Substitutions in an antibody Fv against a Hymenobacter thioredoxin

The starting design is an antibody Fv of 234 residues, modelled with loops from both VH and VL resting against a thiol-disulfide isomerase/thioredoxin from Hymenobacter. All structures and binding outcomes described here are computed, not measured.

Target sequence: MPVTKATDADFQQLLQDNEKVVVKYYADWCGNCRLFSPKFKRLAEAHEGIAFLDVNAETSPEARKLASVTNLPFFAVFRNGELVETVAASKEEAVASLISRLN

Starting design: VH: QVQLVQSGAEVKKPGASVKVSCKASGYTFTDYDLHWVRQAPGQGLEWIGYINTDDGHAYYNQKFKNRVTMTRDTSTSTAYMELSRLRSEDTAVYYCARTTIIEDVDVLVMDIWGQGTTLTVSS VL: DIQMTQSPSSLSASVGDRVTITCKASQSIYNGYNNILNWYQQKPGKAPKLLIYAASSLASGVPSRFSGSGSGTDFTLTISPVQAEDFATYYCQQDYIMPATFGAGTKLELK

Here is the predicted structure of the unmutated complex.
């Protein structure tokens, strides 16, 4: 599935509409966030049935609060609208491990 | 074969605007961000901003806030930087540079640079 | 903003010499795996050329007489032995936190 850009306007609805959700929190100043974008796209292509969301942590404070975002890039997995686990990581393997928690 | 070719030199008066183009060839344009960097005569390199060529989102150095606009045209593989309200201090060579990810070490680099566009701002 | 302080501003060398150029970041540019520190070479009238990425890795086609080292905030570019084509200006650059920033440059001149 393509990666969806989400904001405070639609973030909650996307969590409710999708059983399994992976969120990448980023900021425009974040070099590691830009590094991760193609990795996140590949992960999204490899995991059908999971919604992959990009959220700008500086412009979507409510979506940011739901995961208690710390260092960027930051990742959260949600199941049935509930936060399951998070990681602050820049390596694809750590994010793949996080996604496996939705199994 | 991979290259960035920029538009020609510009001479402008204070208060005018300039739009510099940067045409990419030899690679998939939307796979790489483009950065703009300038160099005043006898000075070092100064970063202006970048544009995500896939979605068109740009991020600017605050020094240039409200005077710079970066755009791109994916159908022509061309990026543009427009600088407005020009001052004599804007006299410089302006470069576009492609950034790429070296995945085995997870770093961003400016690996391909355009030839530069000389802007002269004088009354 | 992360300031990059480069020294010296210029130095003179002969072909065959060993030279070192230092670069100091105002805060760590280590991303948990690598230092986001690049070195560029620029000759007069030309665009910069990438030499070193990730503090110590050689870019494609860069001869092994160039080397980089350092971690966190303190970095060094070494050229040994200096060749005639190495007389140029060298810039360090971080791209860890925007704005991307460059050192002021070090001009390497023929003695």
């Amino acid at each position: 599935m393509p990666v969806t850009k989400a904001t405070d306007a639609d973030f909650q609805q996307l969590l409710q509409d999708n059983e399994k959700v992976v969120v990448k929190y980023y900021a425009d100043w974040c070099g590691n966030c830009r590094l991760f974008s193609p990795k996140f796209k590949r992960l999204a292509e490899a995991h059908e049935g999971i919604a992959f969301l990009d959220v700008n942590a500086e412009t979507s404070p409510e979506a940011r609060k739901l995961a208690s975002v710390t260092n960027l890039p930051f990742f959260a997995v949600f199941r049935n609208g509930e936060l399951v686990e998070t990681v602050a990581a820049s390596k694809e393997e750590a994010v793949a491990s996080l996604i496996s928690r939705l199994n | 074969q991979v290259q960035l070719v920029q538009s020609g030199a510009e001479v402008k008066k204070p208060g005018a605007s300039v739009k510099v183009s940067c045409k990419a060839s030899g690679y998939t344009f939307t796979d790489y961000d483009l950065h703009w960097v300038r160099q005043a005569p006898g000075q070092g390199l100064e970063w202006i901003g970048y544009i995500n060529t896939d979605d068109g989102h740009a991020y600017y150095n605050q020094k240039f806030k409200n005077r710079v606009t970066m755009t791109r045209d994916t159908s022509t593989s061309t990026a543009y930087m427009e600088l407005s309200r020009l001052r004599s201090e804007d006299t410089a060579v302006y470069y576009c540079a492609r950034t790429t990810i070296i995945e085995d070490v997870d770093v961003l680099v400016m690996d391909i640079w355009g030839q530069g566009t000389t802007l002269t701002v004088s009354s | 903003d992360i300031q990059m302080t480069q020294s010296p501003s210029s130095l003179s060398a002969s072909v065959g010499d060993r030279v070192t150029i230092t670069c100091k970041a105002s805060q760590s540019i280590y991303n948990g795996y690598n230092n986001i520190l690049n070195w560029y070479q620029q000759k007069p009238g030309k665009a910069p050329k990438l030499l070193i990425y990730a503090a110590s890795s050689l870019a494609s086609g860069v001869p092994s007489r160039f080397s980089g080292s350092g971690s966190g905030t303190d970095f060094t570019l070494t050229i040994s032995p200096v060749q005639a084509e190495d007389f140029a200006t060298y810039y360090c650059q971080q791209d860890y936190i925007m704005p991307a920033t460059f050192g002021a440059g070090t001009k390497l001149e023929l003695k």

Residues are numbered sequentially along each chain, not by an antibody scheme. Acidic side chains of the Fv meet basic ones on the target: VH D33 and VL D95 pair with R34, VH D55 with K5, VH E103 with R42, and VH D106 with K39 and K91. VH Y50, H57 and Y59 gather around target D28, while VH I101 and L108 lie against the helical surface around target L35. VL L96's neighbourhood aside, the light chain reaches target W29, G31, N32 and K91 through VL M98, Y96, N31 and Y33, respectively.

Round 1 applies VH D106S to this design, the first baseline, and predicted binding goes down sharply. The CDR-H3 aspartate forms salt bridges with target K39 and K91, which a neutral serine cannot do. The variant has no reliable pose, so the lost charge is only a likely cause. The aspartate stays.

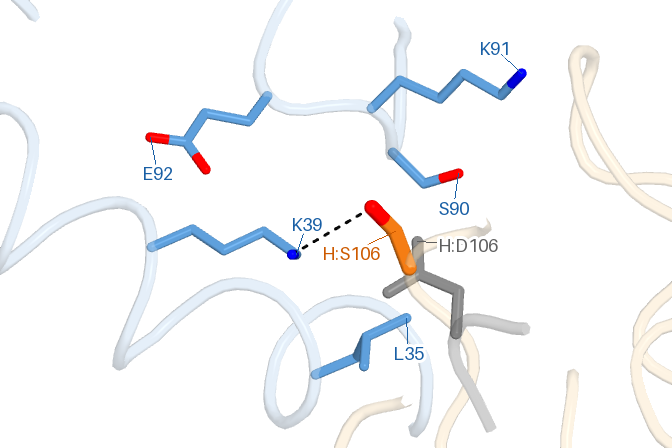
VH D106S beside target L35, K39, S90, K91 and E92, with the old side chain in gray, the new one in orange and target residues in blue. These views use one predicted model apiece and draw its polar contacts as dashes; some don't hold up in repeat predictions, and the text doesn't count them.

With VL I97Q in round 2, engagement with the target is predicted to fade. The CDR-L3 isoleucine only grazes target W29, and the model cannot place the glutamine with confidence. A polar amide may be a poorer neighbour for the tryptophan ring. Isoleucine is retained.

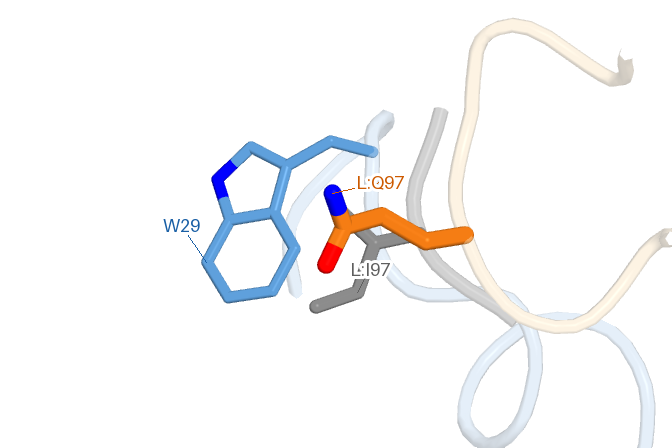
VL I97Q beside target W29.

In round 3, the binder with VL Y96L is expected to bind more avidly than the baseline. This CDR-L3 position makes a backbone-to-backbone hydrogen bond with target G31, and leucine makes it just as tyrosine does. The contacts therefore do not explain the gain. VL Y96L enters the baseline.

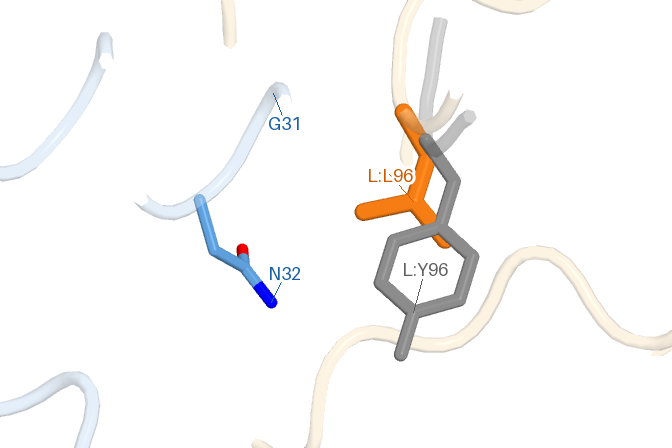
VL Y96L with target G31 and N32.

Round 4 makes the substitution VH Y59V, and the predicted consequence is weakened binding. The CDR-H2 tyrosine lies against target D28 and W29, whereas the shorter valine reaches only D28. VH Y50 also loses its hydrogen bond to the target D28 backbone, suggesting that the large ring helps seat its neighbours. Tyrosine is kept.

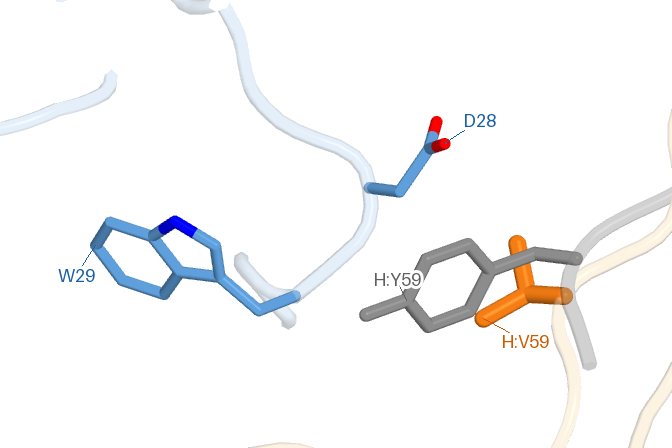
VH Y59V with target D28 and W29.

VL I97F, in round 5, seems not to matter for predicted binding. Phenylalanine rests against target W29, which isoleucine only brushes, but the fuller contact brings no evident benefit. The baseline is unchanged.

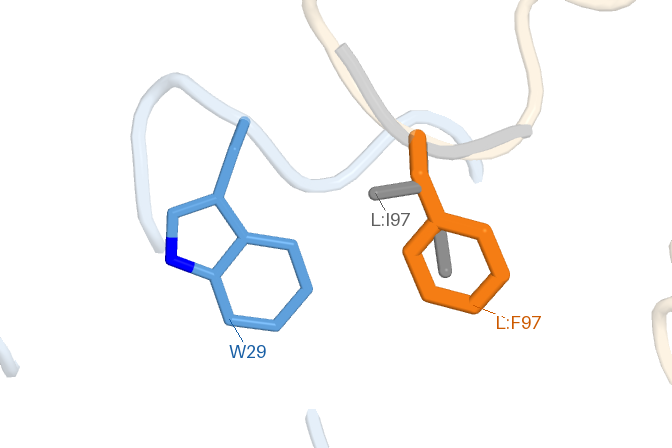
VL I97F beside target W29.

The VH D106L variant of round 6 is expected to show far weaker binding than the baseline. Leucine resembles aspartate in shape but offers no charge to target K39 and K91, and no dependable pose emerges. Since a small polar residue and a hydrophobic one both fare badly here, the carboxylate is probably what counts. VH D106 stays.

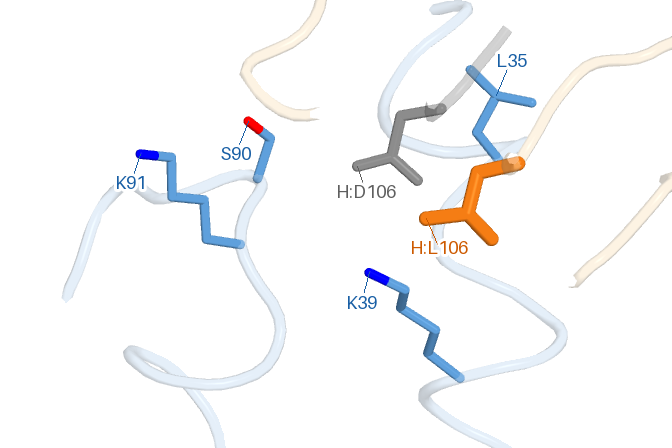
VH D106L among target L35, K39, S90 and K91.

If VH E103V is applied, as in round 7, predicted binding goes down. The CDR-H3 glutamate forms a salt bridge with target R42, while valine merely skims target P38, K39 and R42. VH Y50 also loses contact with target R34. Valine appears to lack the reach and charge that suit this helix, and it is not adopted.

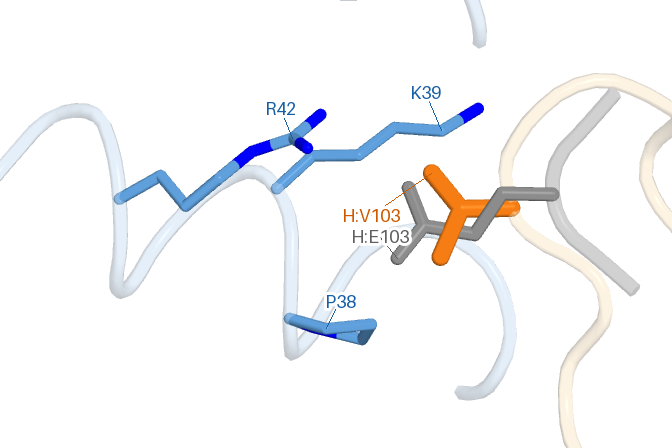
VH E103V near target P38, K39 and R42.

Round 8 introduces VL N31L, and modelled engagement fades markedly. The CDR-L1 asparagine sits against target N32 and hydrogen-bonds to it. Leucine has no polar side-chain group, which may account for the loss, although its pose is too uncertain to interpret. The asparagine remains.

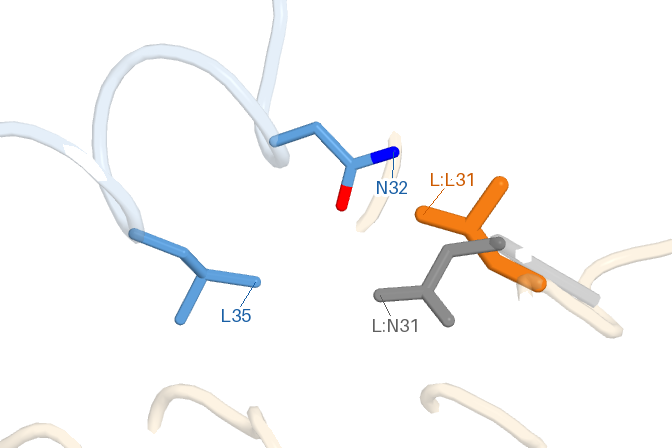
VL N31L with target N32 and L35.

In round 9, the binder with VL N31D is predicted to bind about as avidly as the baseline. Aspartate preserves both the hydrogen bond and the close fit with target N32, supporting the idea that this position needs a small polar group. Elsewhere, VL I97 settles against target W29 and VH E103 loses its salt bridge with target R42. The substitution is not carried forward.

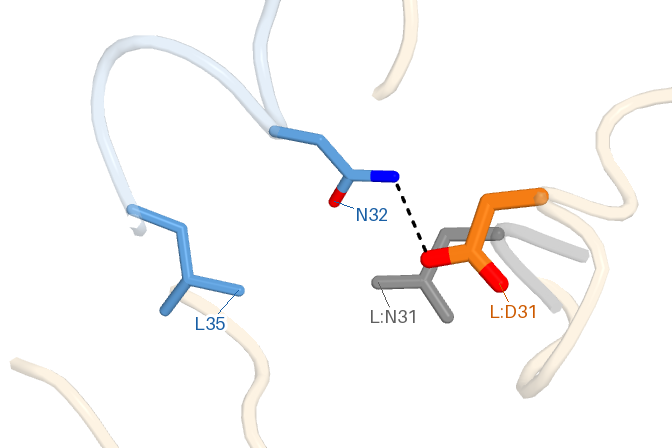
VL N31D with target N32 and L35.

Round 10 tests VL Y33K, and the computed consequence is strengthened binding. The CDR-L1 tyrosine leans on target S90 and K91, while lysine makes no lasting contact with the target. Packing is also lost between VH Y50 and target R34, and between VL N31 and target N32. These losses offer no explanation for the improvement. VL Y33K joins the baseline.

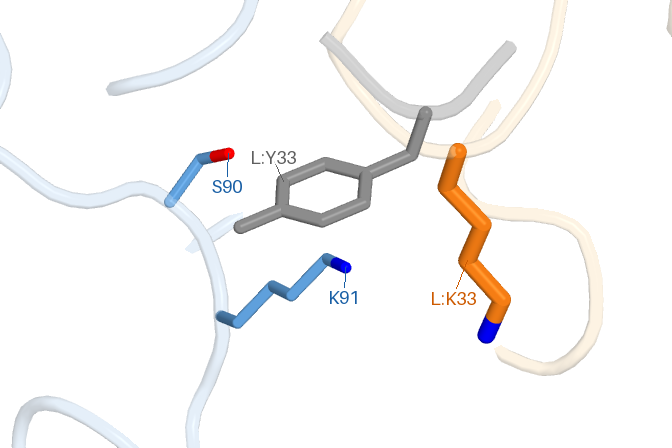
VL Y33K near target S90 and K91.

VH D33Y, in round 11, seems to help predicted binding. Although this CDR-H1 aspartate pairs with target R34 in the starting design, it hardly reaches the arginine in the present baseline. Tyrosine lies against R34, and its broad ring plausibly offers more than a poorly engaged charge. The substitution is kept.

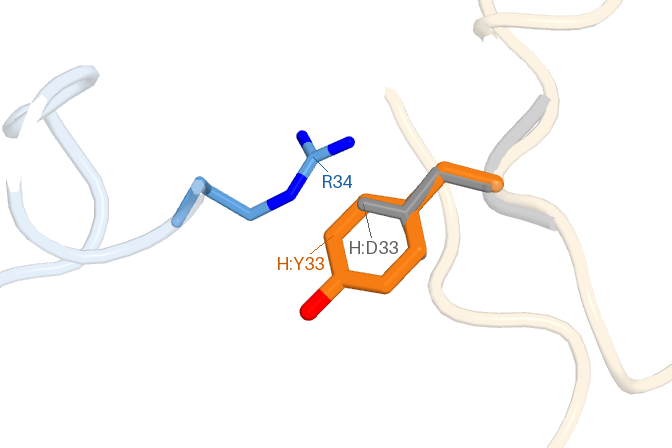
VH D33Y beside target R34.

The VH T99D variant of round 12 is expected to show stronger binding than the baseline. The CDR-H3 threonine makes only glancing contact with target R34, whereas aspartate forms a salt bridge with it. The gain probably comes from placing a negative charge within good reach of the arginine. VH T99D is carried forward.

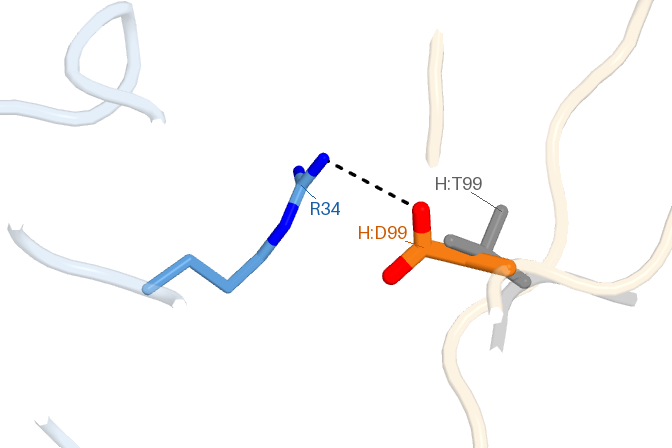
VH T99D beside target R34.

When round 13 applies VH Y50R, predicted binding drops steeply. The CDR-H2 tyrosine hydrogen-bonds to the backbone of target D28 and, in this baseline, again rests on target R34. Arginine keeps the hydrogen bond but brings a positive charge close to R34, and VH L108 loses contact with target G31. Repulsion likely adds to the cost of removing the ring, and tyrosine stays.

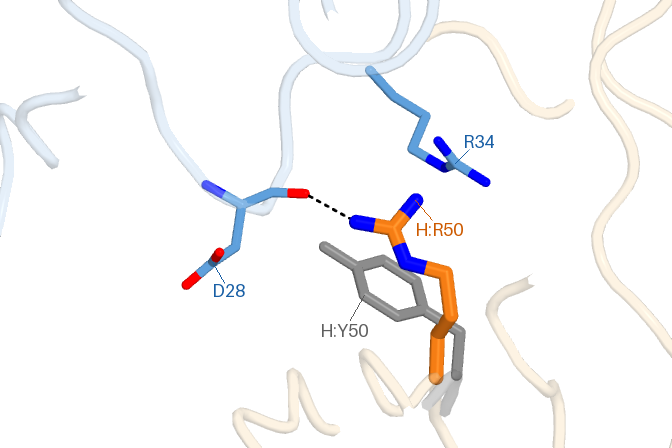
VH Y50R with target D28 and R34.

With VH Y50T in round 14, engagement is expected to fade. Threonine holds no stable contact with the target, giving up both the backbone bond to D28 and the packing on R34. Target D28 gains hydrogen bonds from VH Y33 and N52 and contact with the VH Y33 ring, but loses its packing with VH H57 and Y59. The rearrangement apparently does not compensate, and the baseline stands.

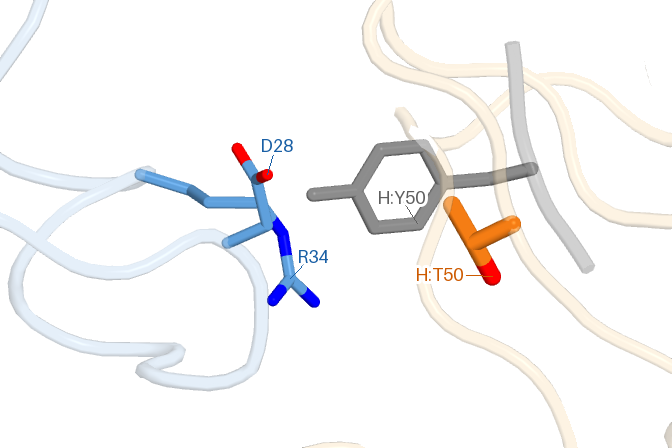
VH Y50T with target D28 and R34.

In round 15, the binder with VL I97L is modelled to bind about as avidly as the baseline. Like phenylalanine, leucine meets target W29 more fully than isoleucine does, without a clear gain. The position seems to tolerate several hydrophobic shapes better than polar glutamine. Isoleucine remains.

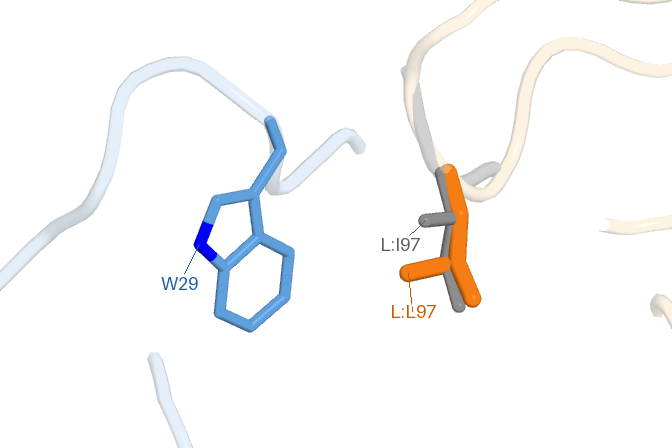
VL I97L beside target W29.

Round 16 tests VH Y50I, and the predicted consequence is weakened binding. Isoleucine keeps contact with target R34 but cannot supply the hydrogen bond to the target D28 backbone. The contacts around D28 shift as they do with threonine, and VL N31 loses its backbone hydrogen bond to target N32. Tyrosine is retained, and its advantage may be that it alone, of the residues tried, both bonds to D28 and covers R34.

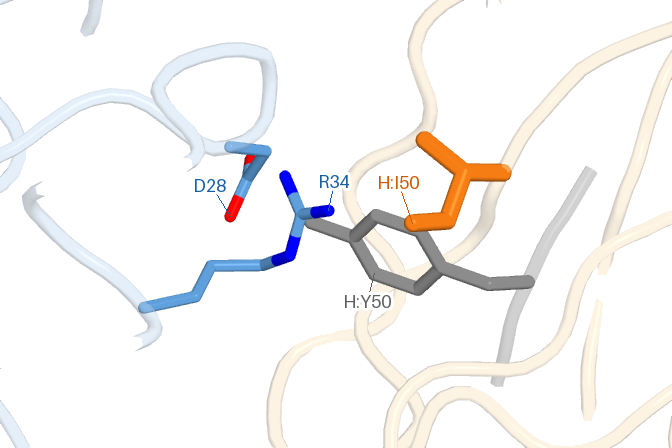
VH Y50I with target D28 and R34.

The best design overall is the baseline reached in round 12, which carries VH D33Y, VH T99D, VL Y33K and VL Y96L. Its predicted binding is far better than that of the starting design, and its interface is modelled with confidence.

Final design: VH: QVQLVQSGAEVKKPGASVKVSCKASGYTFTDYYLHWVRQAPGQGLEWIGYINTDDGHAYYNQKFKNRVTMTRDTSTSTAYMELSRLRSEDTAVYYCARDTIIEDVDVLVMDIWGQGTTLTVSS VL: DIQMTQSPSSLSASVGDRVTITCKASQSIYNGKNNILNWYQQKPGKAPKLLIYAASSLASGVPSRFSGSGSGTDFTLTISPVQAEDFATYYCQQDLIMPATFGAGTKLELK

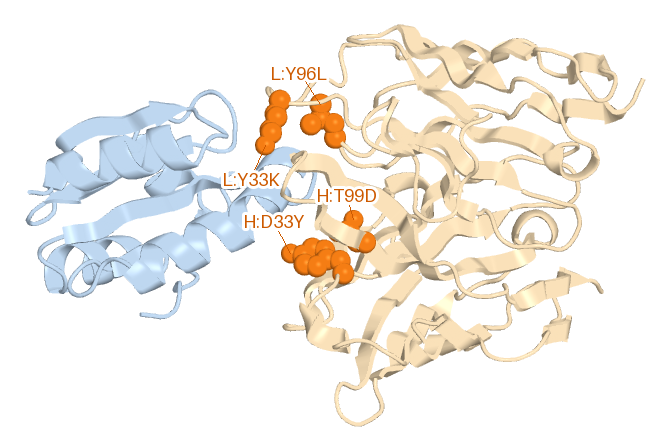
The whole final complex, with the target in pale blue, the binder in pale orange and the side chains that differ from the start as orange spheres.

The predictions favor a binder that surrounds target R34 with aromatic rings, at VH 33 and 50, and carboxylates, at VH 99 and VL 95. They also favor acidic residues at VH 106 and 103, facing target K39 and R42, while hydrophobic VH I101 and L108 cover the surface around target L35. At the loop bearing target D28 and W29, tyrosines are preferred at VH 50 and 59, with a hydrophobic residue at VL 97. Opposite target N32, VL 31 does well as asparagine or aspartate. Backbone hydrogen bonds from VL 96 and 98 hold target G31 and W29. Leucine at VL 96 and lysine at VL 33 are favored over tyrosine, for reasons the contacts leave open.

The changes predicted to cost most are removing the charge at VH 106, putting leucine at VL 31 and bringing a positive charge next to target R34 at VH 50. Smaller side chains in place of the CDR-H2 tyrosines, valine at VH 103 and glutamine at VL 97 are also disfavored.